The target was a putative bacterial pterin-4-alpha-carbinolamine dehydratase.

Target sequence: MSNTPEGWQQRDNALHREFDFADFSAAFAFMTRVAMLAERHGHHPDWSNSWNRVRISLCSHDAGGVVTQRDIDLAHDISALLDAAS

Starting nanobody, numbered sequentially: QVQLVESGGGLVQAGGSLRLSCAASGRTFSIYAMGWFRQAPGKEREIVGAILWRSGSTYYADSVRGRVTISRDYAQNTVYLQMNSLKPEDTAVYYCAALLEYYDSSGSSPRFTGYWGQGTQVTVSS

All structures and binding effects here came from evaluating modelled interfaces, not from measurements.

## Mutant 1

The Y32L/M34L mutant's predicted binding fell short of the starting design's, and it could not be placed reliably. In the binder's CDR1, Y32 had rested against target F24 and hydrogen-bonded to target N49, while M34 only grazed target F28. Leucine's side chain cannot hydrogen-bond, which may have contributed.

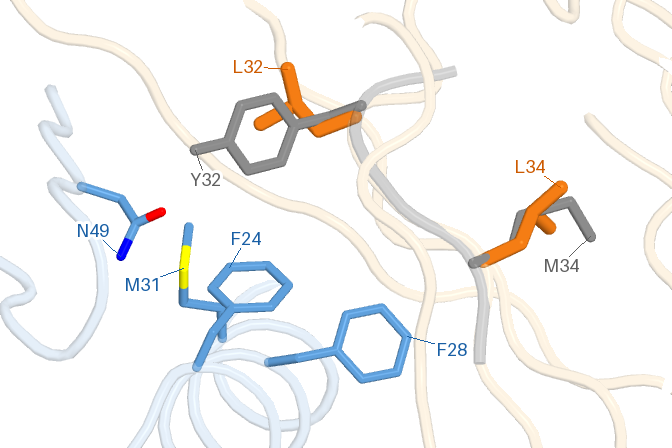
Y32L and M34L overlaid on the earlier pose near target F24, F28 and N49, with old side chains gray, new ones orange and target residues blue. Each close-up shows one of several predicted models, with close polar atoms joined by dashes; the text follows the consensus of the predictions, so the two can differ.

## Mutant 2

As for A33R with Y115K, the binder was predicted to bind far worse. CDR1's A33 had nestled against the target's helical F24 and F28, where arginine probably lacked room. CDR3's Y115 had only brushed target M36. No dependable pose emerged to test this explanation.

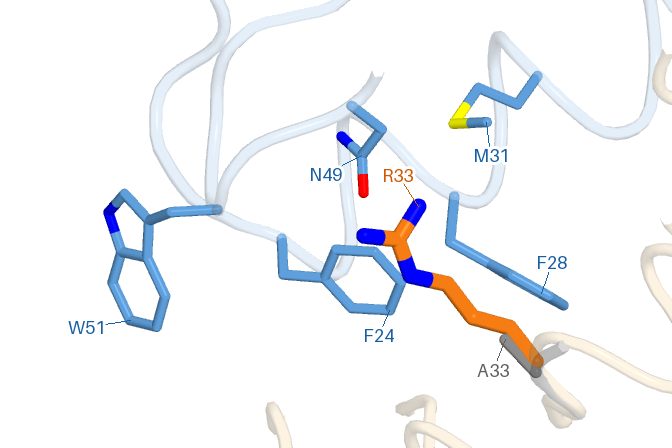
A33R overlaid on the earlier pose near target F24 and F28.

## Mutant 3

Following M34W and L52V, the complex showed impaired predicted binding, with an uncertain pose. Shortening CDR2's L52 may have weakened its hydrophobic contact with target F24. Alternatively, tryptophan may have crowded position 34, which usually faces a nanobody's core.

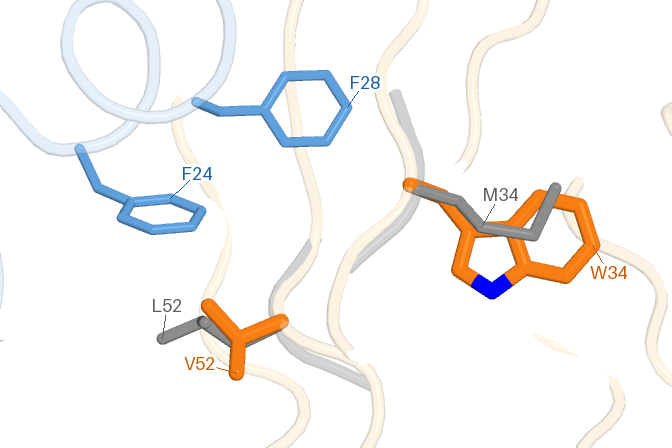
L52V and M34W overlaid on the earlier pose near target F24 and F28.

## Mutant 4

The A33P/Y59L mutant greatly underperformed the current lead, still the starting design, in predicted binding. CDR2's Y59 had lain against target F24, S25 and W51. Proline may have distorted the binder's backbone beside target F24 and F28, but without a reliable pose the cause remained open.

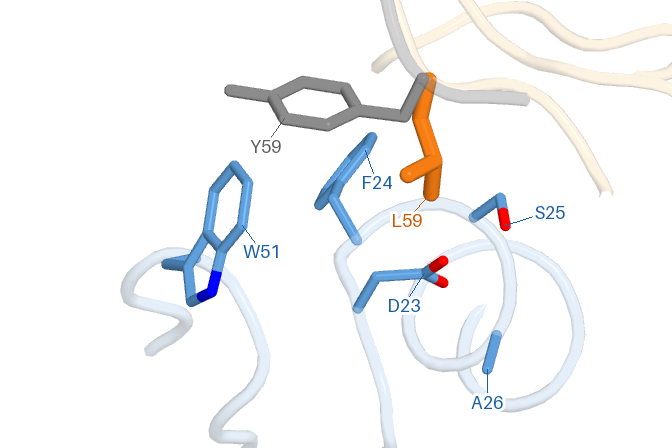
Y59L overlaid on the earlier pose near target F24, S25 and W51.

## Mutant 5

With G35P, A97D and G114I, the binder was expected to bind far worse, and its placement was unresolved. Binder A97 had touched target F28, so aspartate risked burying an unpaired charge. Both glycines had made only marginal contacts, though replacing them could have strained the backbone.

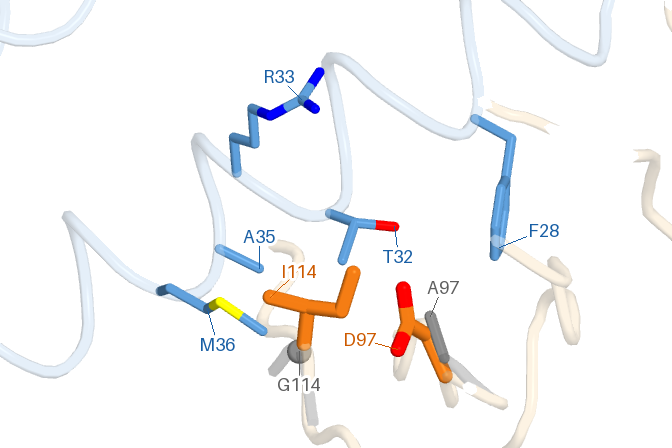
G114I and A97D overlaid on the earlier pose near target F28, A35 and M36.

## Mutant 6

After L99D, S106G and R111S in CDR3, modelled binding was weaker and no trustworthy pose remained. Binder L99 had covered target F28, M31 and T32, a largely nonpolar patch ill suited to aspartate. R111S also removed the charge that had paired with target D46, whereas S106 had no consistent partner.

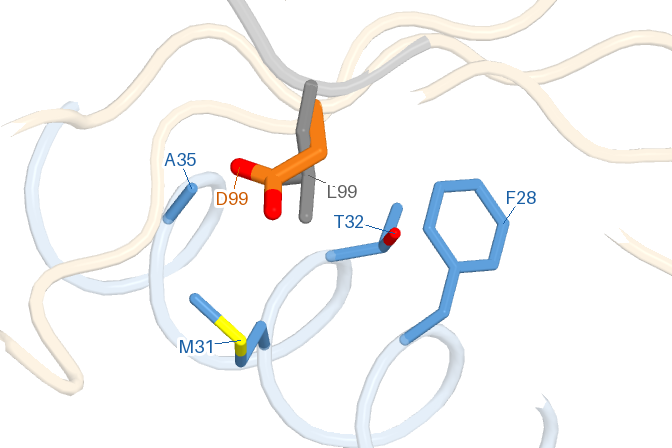
L99D overlaid on the earlier pose near target F28, M31 and T32.

## Mutant 7

The L99W/Y115V mutant's computed binding lagged far behind the current lead's, with no settled pose. Tryptophan kept binder position 99 hydrophobic but may have been too large for the space against the target helix. Losing Y115's light touch on target M36 might also have mattered.

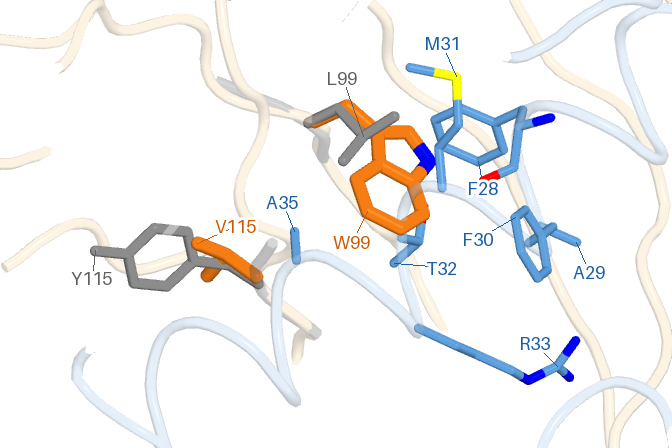
L99W and Y115V overlaid on the earlier pose near target F28, M31 and T32.

## Mutant 8

As for P110V with T113S in CDR3, predicted binding stayed about the same, and the current lead was kept. Unlike proline, valine has a backbone NH, and V110 formed a main-chain hydrogen bond with the target strand at W47. Possibly offsetting this, S113 lost faint contacts with target A35 and E39, and framework I47 lost target S25.

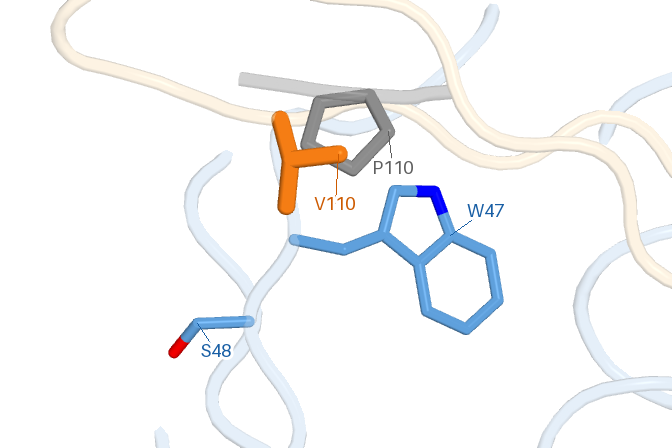
P110V beside target W47 and S48.

## Mutant 9

Following A33S and P110T, predicted binding was essentially unchanged, and neither replacement was retained. The small S33 still fitted against target F24 and F28. Binder T110 made the backbone hydrogen bond to target W47, and binder S109 reached target D46, without evident benefit.

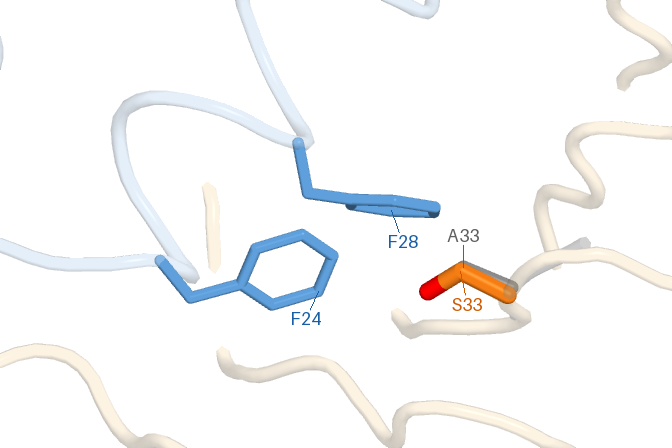
A33S beside target F24 and F28.

## Mutant 10

The A33G/Y59M mutant underperformed the current lead in modelled binding. Binder M59 kept tyrosine's partners and added target D23, but G33 lost target F24 and scarcely reached F28. Binder Y32 and A97 also lost contact with those respective rings, suggesting that alanine's methyl group had helped seat the binder.

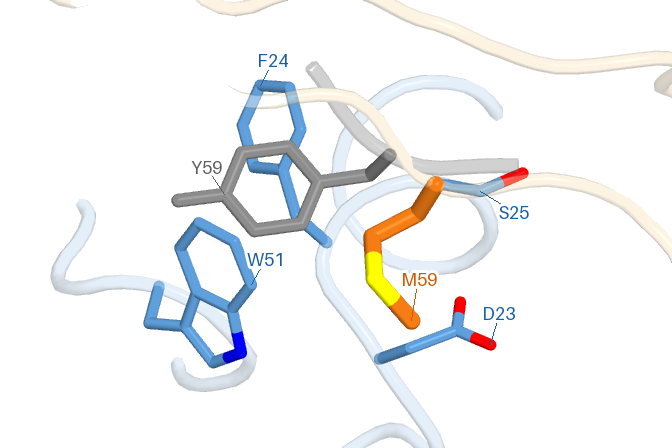
Y59M among target D23, F24, S25 and W51.

## Mutant 11

With Y32E and A97I, the binder ended up binding far worse in the prediction, without a credible pose. Glutamate replaced the aromatic ring beside target F24 and N49 with a charge, while isoleucine added bulk against target F28. Either could have disturbed the fit.

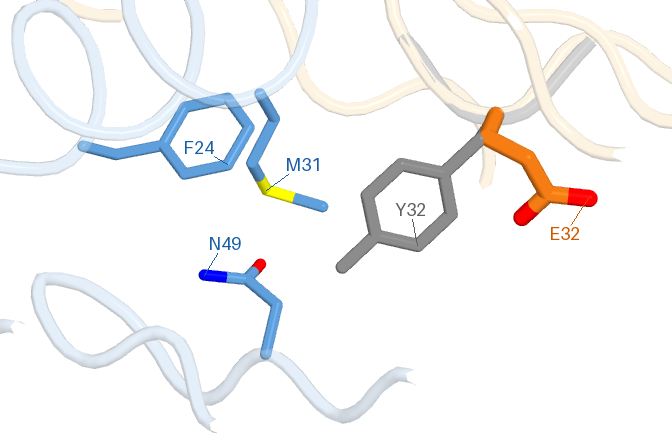
Y32E overlaid on the earlier pose near target F24, M31 and N49.

## Mutant 12

After Y102I and S106A in CDR3, predicted binding dropped sharply and the pose became uncertain. Binder Y102 had only skimmed target H44, and S106 had no stable partner, so the contacts did not explain the loss.

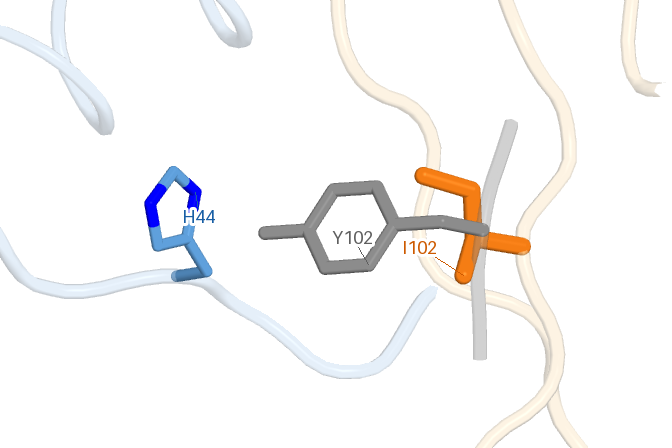
Y102I near target H44.

## Mutant 13

The R111K/T113I mutant's predicted binding surpassed the current lead's, and it took over that role. Binder K111 preserved the salt bridge to target D46 and added a hydrogen bond to the backbone of target P45, while binder S109 gained contact with D46. I113, like threonine, only grazed target A35 and E39. The gain plausibly arose around D46, though neither replacement was tested alone.

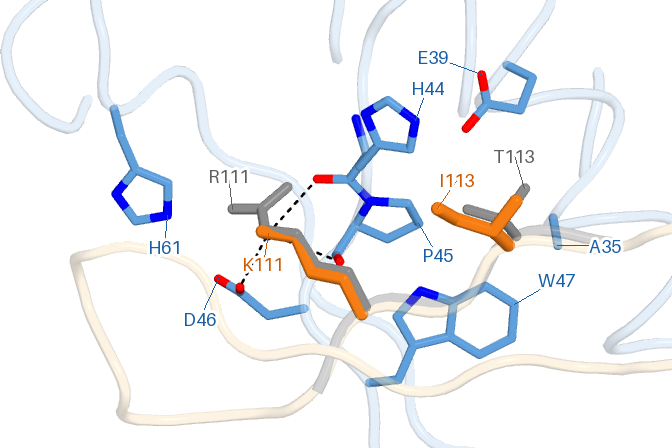
R111K and T113I near target A35, E39, P45 and D46.

## Mutant 14

As for A33N, M34R and F112L, the binder was predicted to bind far worse than the new lead and could not be positioned reliably. CDR3's F112 had leaned on target W47, an aromatic pairing that leucine cannot reproduce. Asparagine may also have crowded target F24 and F28, and arginine may have unsettled the binder's core.

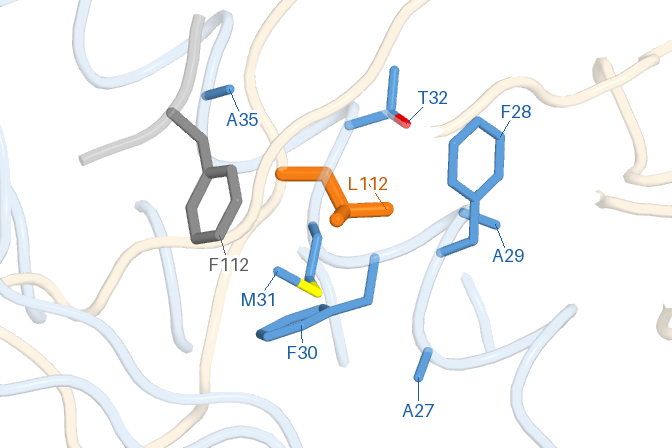
F112L overlaid on the earlier pose near target F28, M31 and T32.

## Mutant 15

Following Y59A, P110L and G114P, the complex showed greatly improved predicted binding, and this mutant became the current lead. Binder P114 sat against the target's helical A35, M36 and E39, where glycine had made little contact; its ring may also have stiffened CDR3.

Despite its size, A59 kept target F24, S25 and W51 and added D23. Binder L52 and S57 also reached W51, suggesting that CDR2 had settled closer. L110 retained a backbone hydrogen bond to target W47 already present in the preceding lead, and binder S109 hydrogen-bonded to target D46. The individual contributions could not be separated.

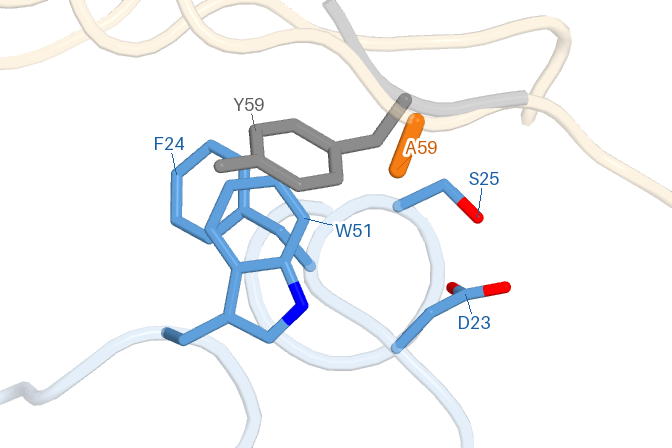
Y59A among target D23, F24, S25 and W51.

## Mutant 16

The S109R/F112W mutant outperformed the current lead in computed binding and replaced it. Binder R109 formed a salt bridge with target D46, hydrogen-bonded to the backbone of target H44, and both touched and hydrogen-bonded to target H61. The larger ring of W112 extended from target W47 to M31, S48 and N49.

These gains apparently outweighed some losses. Binder L110 gave up its backbone hydrogen bond, and K111 traded its bonds to target P45 and D46 for contact with H44.

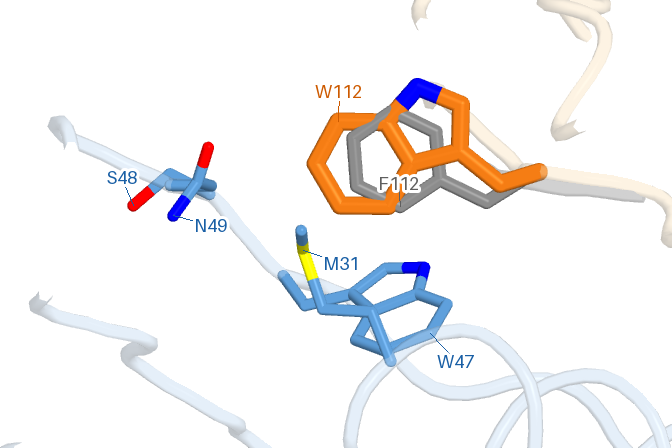
F112W among target M31, W47, S48 and N49.

## Mutant 17

With A50P and L52R in CDR2, the binder was predicted to bind far worse, and both replacements were discarded. A50 had touched target F24 and F28, and L52 target F24 and W51. The binder adopted a different pose, with P50 against target M31, T32 and W47, and R52 against T32 and M36. A constrained backbone and a new charge may have dislodged CDR2 from its aromatic patch.

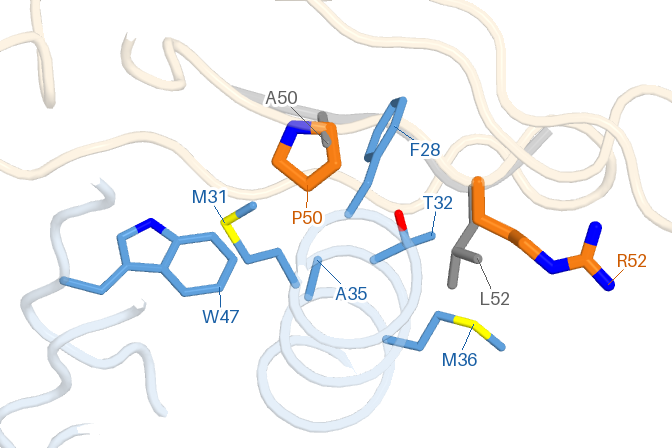
A50P and L52R near target M31, T32, M36 and W47, with the old binder overlaid on the new pose.

## The final design

Mutant 16 was the best overall, with a confidently modelled interface and far better predicted binding than the start. It carried Y59A, S109R, P110L, R111K, F112W, T113I and G114P.

Final sequence: QVQLVESGGGLVQAGGSLRLSCAASGRTFSIYAMGWFRQAPGKEREIVGAILWRSGSTAYADSVRGRVTISRDYAQNTVYLQMNSLKPEDTAVYYCAALLEYYDSSGSRLKWIPYWGQGTQVTVSS

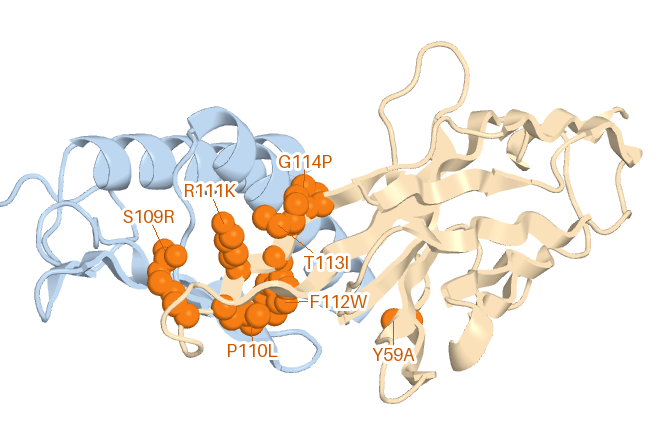
The final complex, with the target pale blue, the binder pale orange and the changed side chains as orange spheres.

The predictions favored a snug, mostly nonpolar surface over target F24 and F28: small residues at binder positions 33, 50 and 97, leucines at 52 and 99, and framework F37 and I47. Binder Y32 supplied a hydrogen bond to target N49. Toward target W51, the best design had alanine at 59, with framework R65 pairing with nearby target D23.

In CDR3, they favored a positive side chain within reach of target D46, ultimately R109, and a large aromatic at 112 spanning target M31 and W47. Proline at 114 and framework W116 covered the target helix around M36.

The predictions argued against charge or extra bulk facing F24 and F28, glycine or proline at binder position 33, and loss of the tyrosines at 32 and 102. Because every mutant combined replacements, these preferences remained inferences rather than isolated effects.